Reshaping a minibinder for a PPC domain-containing protein

The starting design is a 71-residue minibinder that lays two helices and their connecting loop against a PPC domain-containing protein from Actinoplanes. Every structure and binding effect described here is computed, and none has been measured.

Target sequence: MHLIKVGKGDEVLGTVGEAVAELGITAAAITLIGAVQTATVSVMKKDDAQTDYLRTYDQPLELSGTGEVTDGKVHLHVTLYGEDFVTGGHLHAATVQDFFVHAYVNPLIIP

Starting design: MSPRELAFKLRQELRATVAAMQQLERENGGSLSDPDVREELDFLLRRQRRVNRALARAEDAAEEEERRRHQ

Predicted starting complex, target first:
Amino acid sequence: MHLIKVGKGDEVLGTVGEAVAELGITAAAITLIGAVQTATVSVMKKDDAQTDYLRTYDQPLELSGTGEVTDGKVHLHVTLYGEDFVTGGHLHAATVQDFFVHAYVNPLIIP
Amino acid sequence: MSPRELAFKLRQELRATVAAMQQLERENGGSLSDPDVREELDFLLRRQRRVNRALARAEDAAEEEERRRHQ
């Protein structure tokens, strides 16, 4: 298991992706926890699974998430907690200024 | 430019970048199916990353400057 730290000035998806590539990880499970100052996520349209809706938030948010590495590519789904709402989806970007995000990467053995 | 002035300008640039992403979302109903929309989003995300990193550095420098001024 590897711990990837996303700190002040970094972006979550990009940092995790670079670290995974540096470590040579092609298949893994991921869990994350932390706080972000912006986040961009997408969700499927309720009436059409082939259409995604993008949402960008510019505010402090608690973050929890899960994801995977497949063929060296990182995919993350997150839940974001605001002051009076909860949102989430497929993560496109999230930035850290205060606190951190920690990603725990568990490589898989694929026969 | 002082670190404090730089941090202020970078904060404004960060907010403008996020606002541009939100405007792109509104103009396209949130859809990512148009390749031109995806390309513009990728550009804004890269800019956001660069500005966010620069802002963190400027804020650190401004805190250091403030500490020295009060000693």

Helix 1 of the binder crosses a target strand, with Q22 and E25 hydrogen bonding to target T56 and R15 forming a salt bridge with target D58. Binder G30 and L32 in the loop, along with L41 in helix 2, meet target L54. Further along helix 2, Q48 and N52 reach target T38 and T95 to Q97, and D60 pairs with target K8.

Each round makes a swap in the binder and compares it with the reference, the best design so far, which is initially the starting design.

Problem: What does E25K, a charge reversal in helix 1, do?

Solution: Predicted binding is weaker, and the swap is dropped. The glutamate lies along target L54, R55 and T56, hydrogen bonding to the backbone and side chain of T56. The lysine variant cannot be placed reliably, plausibly because an amine cannot stand in for a carboxylate as a hydrogen-bond acceptor.

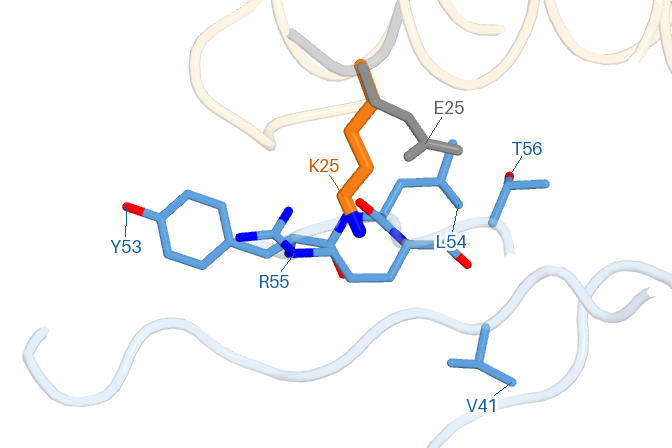
E25K laid onto the earlier design's pose near target L54, R55 and T56, with the old side chain gray, the new one orange and target residues blue. These views use one predicted model apiece and draw its polar contacts as dashes; the discussion ignores those that don't recur across predictions.

Problem: How does N52Y, an aromatic ring in helix 2, fare?

Solution: It weakens predicted binding and is set aside. The asparagine nestles against target G9 and T95, with hydrogen bonds to Q97 and the V96 backbone. Tyrosine yields no dependable model of the complex, which suggests that a large ring is a poor substitute for a compact amide here.

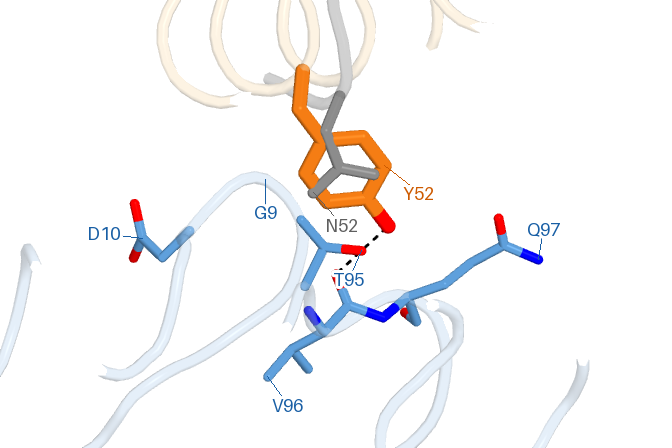
N52Y beside target G9, T95, V96 and Q97.

Problem: What happens with E25I, a hydrophobic swap in helix 1?

Solution: Predicted binding weakens, so E25 stays. The binder's placement becomes uncertain here too. Isoleucine carries no charge, so repulsion from target R55 cannot be the whole story at this position. Like lysine, it lacks the oxygens that glutamate offers to target T56.

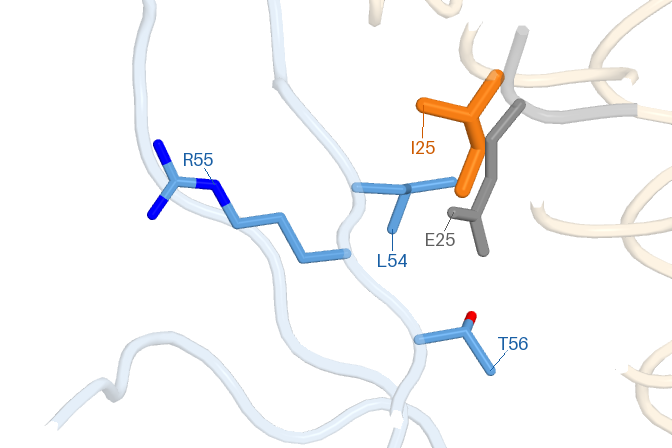
E25I beside target L54, R55 and T56.

Problem: What comes of V18I, which adds one carbon in helix 1?

Solution: Predicted binding is about the same, and the reference stands. Isoleucine keeps valine's contact with target D58 and also reaches target T38, while binder N52 loses its hydrogen bond to the target V96 backbone. The gain and the loss may offset each other.

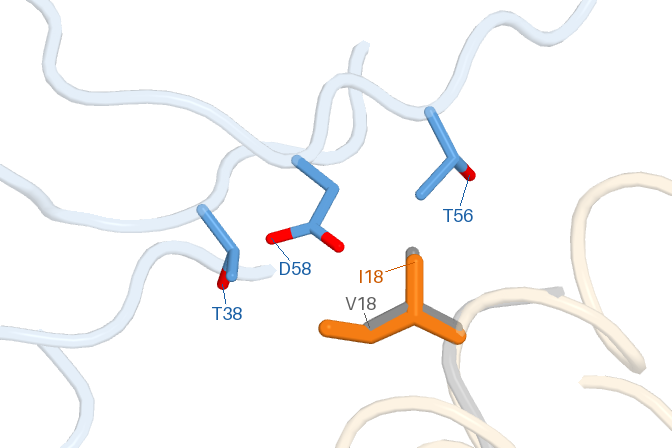
V18I near target T38, T56 and D58.

Problem: What if N52G removes that helix 2 side chain altogether?

Solution: Binding is predicted to be weaker, and the asparagine is retained. The variant has no trustworthy bound arrangement. Since removing the side chain hurts, as enlarging it does, the amide's own fit near target T95 to Q97 probably matters. Glycine may also loosen the helix.

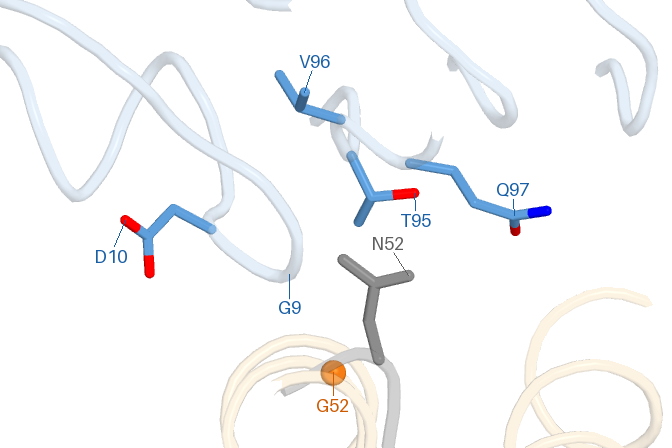
N52G near target G9, T95, V96 and Q97.

Problem: How does the design respond to L41W, a larger side chain in helix 2?

Solution: Predicted binding is far stronger, and this variant becomes the reference. Leucine meets only target L54, whereas tryptophan spans L54 and T40. The broad indole ring probably covers surface that leucine leaves exposed. Elsewhere, binder L45 settles against target A93, and binder M21 loses its close fit to target T56.

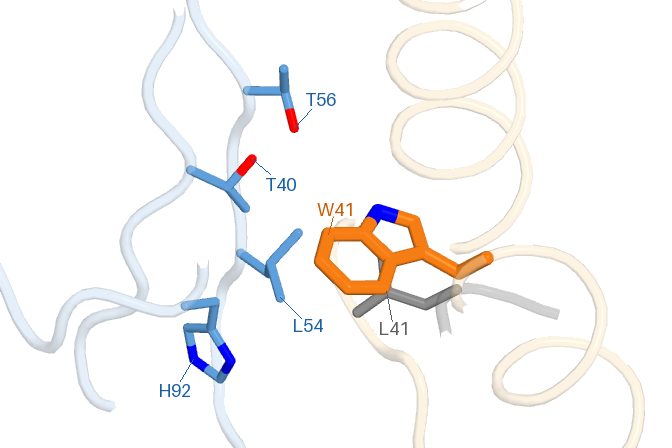
L41W among target T40, L54, T56 and H92.

Problem: What is the effect of Q48E, which turns an amide into an acid in helix 2?

Solution: The prediction is for weaker binding, so Q48 remains. Glutamate keeps glutamine's hydrogen bond to target T38 and its contact with T95, and even adds a hydrogen bond to T95. These contacts do not explain the decline. One possibility is the cost of drawing a charged group away from water.

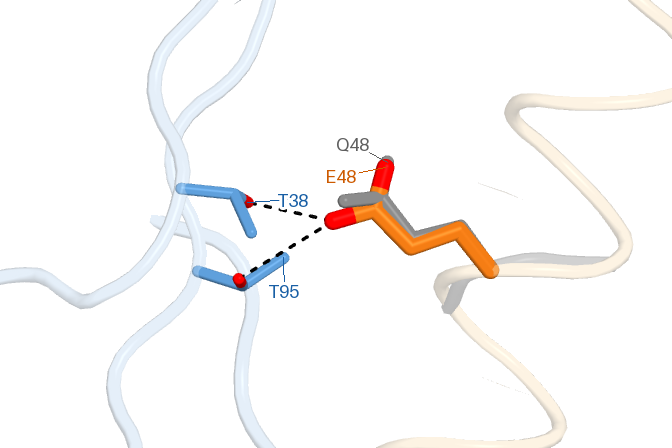
Q48E beside target T38 and T95.

Problem: What does R15K, one basic residue for another in helix 1, change?

Solution: Predicted binding is essentially unchanged, and the swap is not adopted. Arginine rests against target D58 and forms a salt bridge with it, while lysine makes no lasting contact with the target. The bridge therefore seems to contribute little, as is common for charge pairs exposed to water.

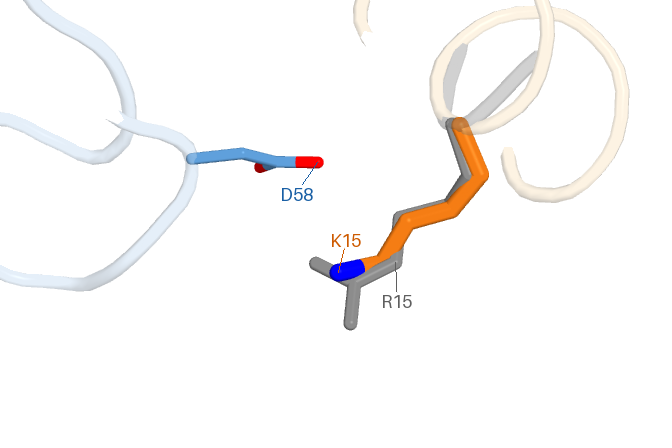
R15K near target D58.

Problem: Where does A56G, the removal of a methyl group in helix 2, leave the design?

Solution: Predicted binding stays level, so alanine is kept. Alanine sits against target K8, whereas glycine only grazes K8 and G9. Binder N52 and R53 gain hydrogen bonds to the backbones of target D10 and G9, respectively. However, binder R15 loses its bridge to target D58 and binder L45 leaves target A93, so the rearrangement may be an even trade.

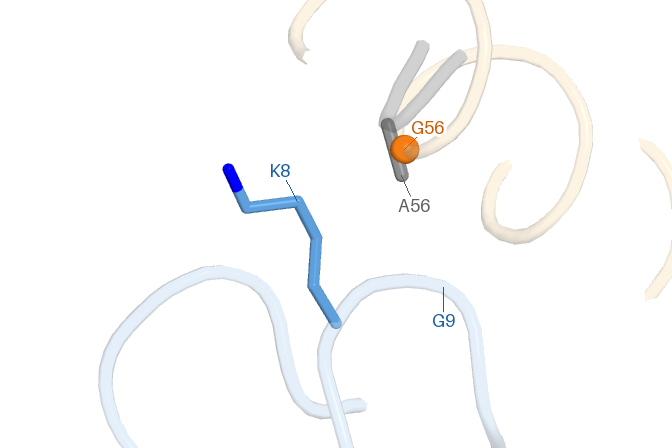
A56G near target K8 and G9.

Problem: What follows from G30L, which adds a side chain in the loop?

Solution: Predicted binding is far weaker, and the swap is discarded. G30 makes a backbone-to-backbone hydrogen bond with target L54, and with leucine no convincing complex emerges. Glycine can adopt backbone angles that strain other residues, and the loop may need that freedom to meet the target strand.

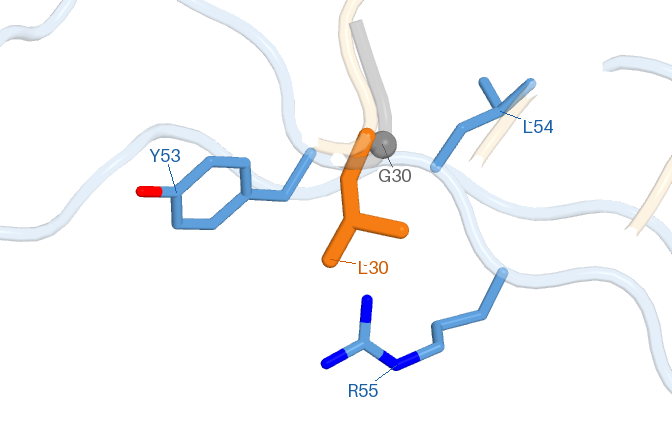
G30L beside target Y53, L54 and R55.

Problem: And what of G29V, one position earlier in the loop?

Solution: This gives much weaker predicted binding, and G29 stays. Glycine only brushes target K45 and Y53, and valine brushes Y53 alone. Next door, however, binder G30 loses its backbone bond to target L54, and a new salt bridge from binder E63 to target K8 evidently cannot compensate. The branched side chain probably distorts the turn.

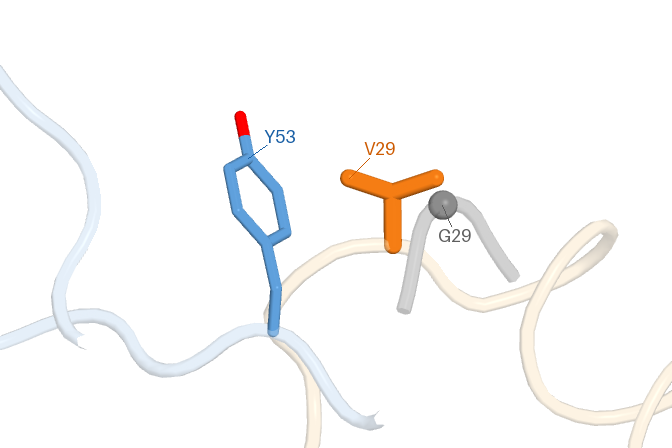
G29V near target Y53.

Problem: How does V18R, a long, positively charged side chain in helix 1, turn out?

Solution: Predicted binding becomes far weaker, so valine remains. Valine lies against target D58, an apparent partner for arginine, yet the variant cannot be positioned with any certainty. Given that isoleucine is tolerated, the site seems to suit a compact hydrophobic group and may lack room for arginine.

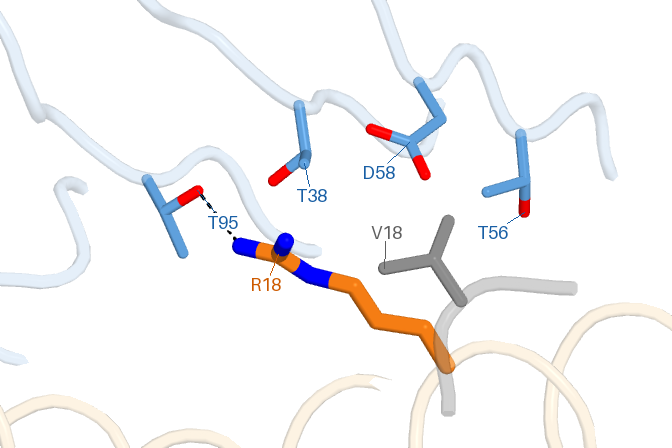
V18R among target T38, T56, D58 and T95.

Problem: What does E25R, another basic swap in helix 1, bring?

Solution: Much weaker binding is predicted, and the reference holds. Glutamate's contacts with target L54 to T56 give way to an unresolved binding arrangement. Lysine, isoleucine and arginine all lack a side-chain acceptor for target T56, which is the simplest shared explanation. Positive charge near target R55 may add a further penalty.

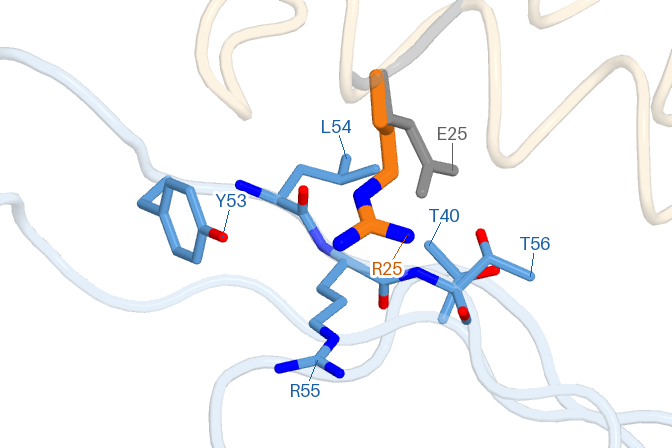
E25R laid onto the earlier design's pose near target Y53, L54, R55 and T56.

Problem: What is the result of S31V, a branched side chain in the loop?

Solution: Predicted binding is stronger, and the reference now carries L41W/S31V. Serine only skims target D52, while valine presses against target T51. Its methyl groups likely supply a nonpolar contact that serine cannot. The same residue type that hurts at binder position 29 helps at position 31.

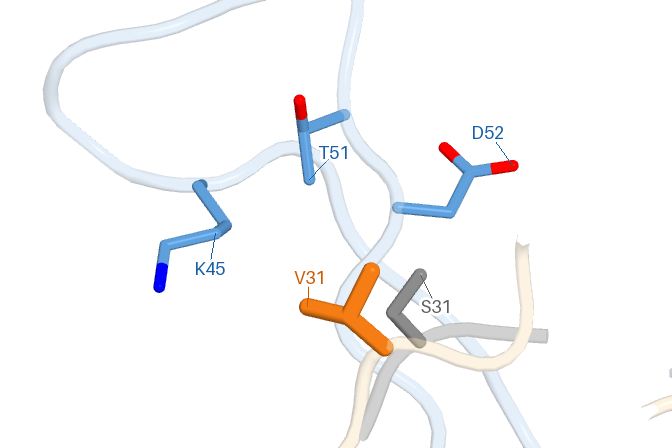
S31V near target K45, T51 and D52.

Problem: How does M21I, one hydrophobic residue for another in helix 1, compare?

Solution: It strengthens predicted binding, making L41W/S31V/M21I the reference. Methionine has only glancing contact with target T40 and T56, whereas isoleucine sits firmly against T56. Binder W41 now reaches target H92, and binder R49 meets target G14 and moves its salt bridge from target E11 to E18. Binder E25 and L45 lose contact with target L54 and A93, respectively. The stiffer side chain may seat the whole binder better, so the benefit need not be purely local.

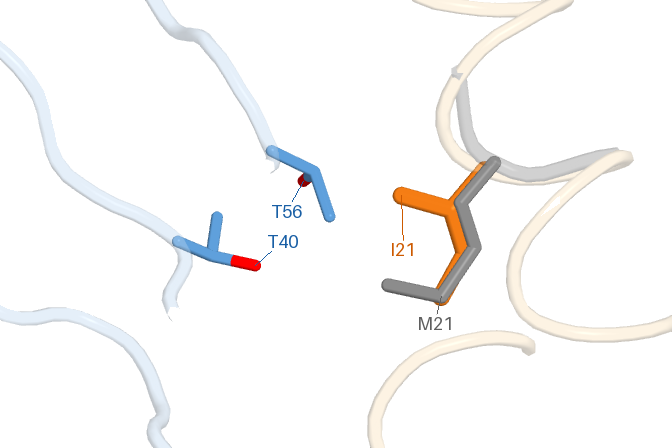
M21I beside target T40 and T56.

Problem: What happens when N52M puts a flexible, nonpolar chain in helix 2?

Solution: Predicted binding is far weaker, and the swap is rejected. In the current reference, asparagine touches target G9 and T95 and hydrogen bonds to the G9 backbone. Methionine keeps the touching surfaces but loses that bond. Together with the tyrosine and glycine results, this points to a need for a small polar group, even though its partner varies between models.

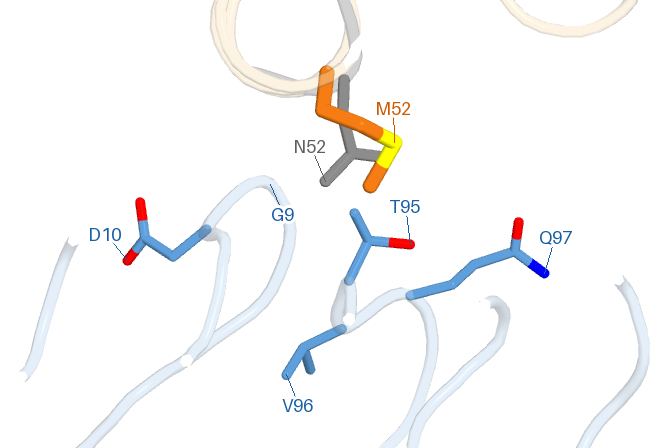
N52M near target G9, D10, T95 and Q97.

Problem: What does R11S, a shorter and uncharged residue in helix 1, do?

Solution: Predicted binding hardly moves, and the reference is retained. Arginine makes only marginal contact with target Q97, and serine has no persistent partner on the target. This position appears to lie outside the working interface.

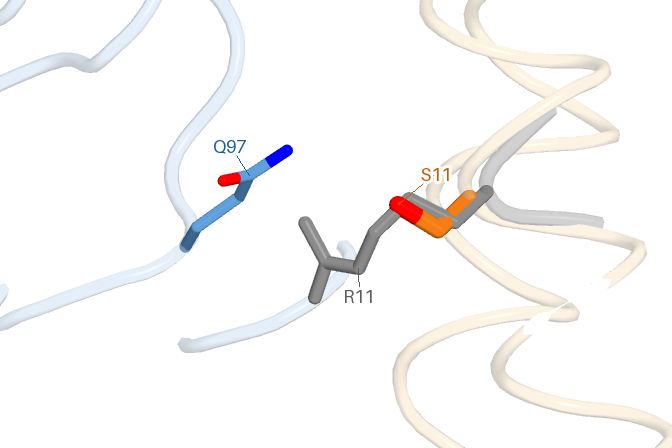
R11S near target Q97.

The best design overall carries M21I/S31V/L41W. Its interface is modelled with confidence, and its predicted binding is far stronger than that of the starting design.

Final design: MSPRELAFKLRQELRATVAAIQQLERENGGVLSDPDVREEWDFLLRRQRRVNRALARAEDAAEEEERRRHQ

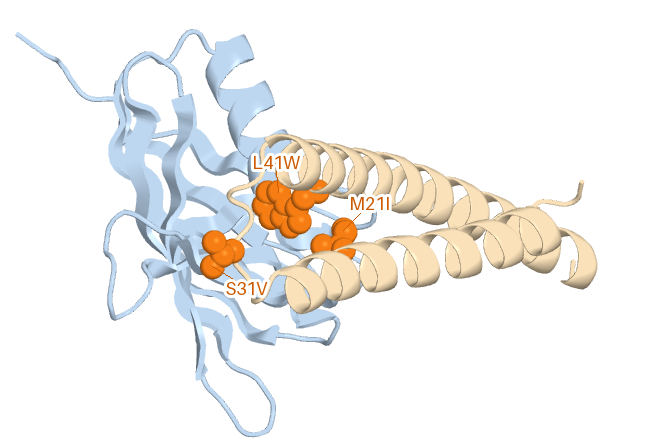
The whole final complex, with the target pale blue, the binder pale orange and the side chains that differ from the start as orange spheres.

For this target, the predictions favor hydrophobic cover on and around the strand bearing target L54 and T56. That means a broad aromatic at binder position 41 over target T40, L54 and H92, an isoleucine at 21 against target T56, a valine at 31 by target K45 and T51, and a compact hydrophobic residue at 18 by target D58.

They also favor well-fitted polar groups: glutamate at binder position 25 for target T56, neutral glutamine at 48 for target T38, and asparagine at 52 near target G9 and T95. Glycines at binder positions 29 and 30 appear to preserve the loop's backbone bond to target L54, while positions 11, 15 and 56 tolerate the swaps tried. The changes to avoid, by these predictions, are bulk at the loop glycines, arginine at 18, an acid at 48, and giving up the hydrogen-bonding side chains at 25 and 52.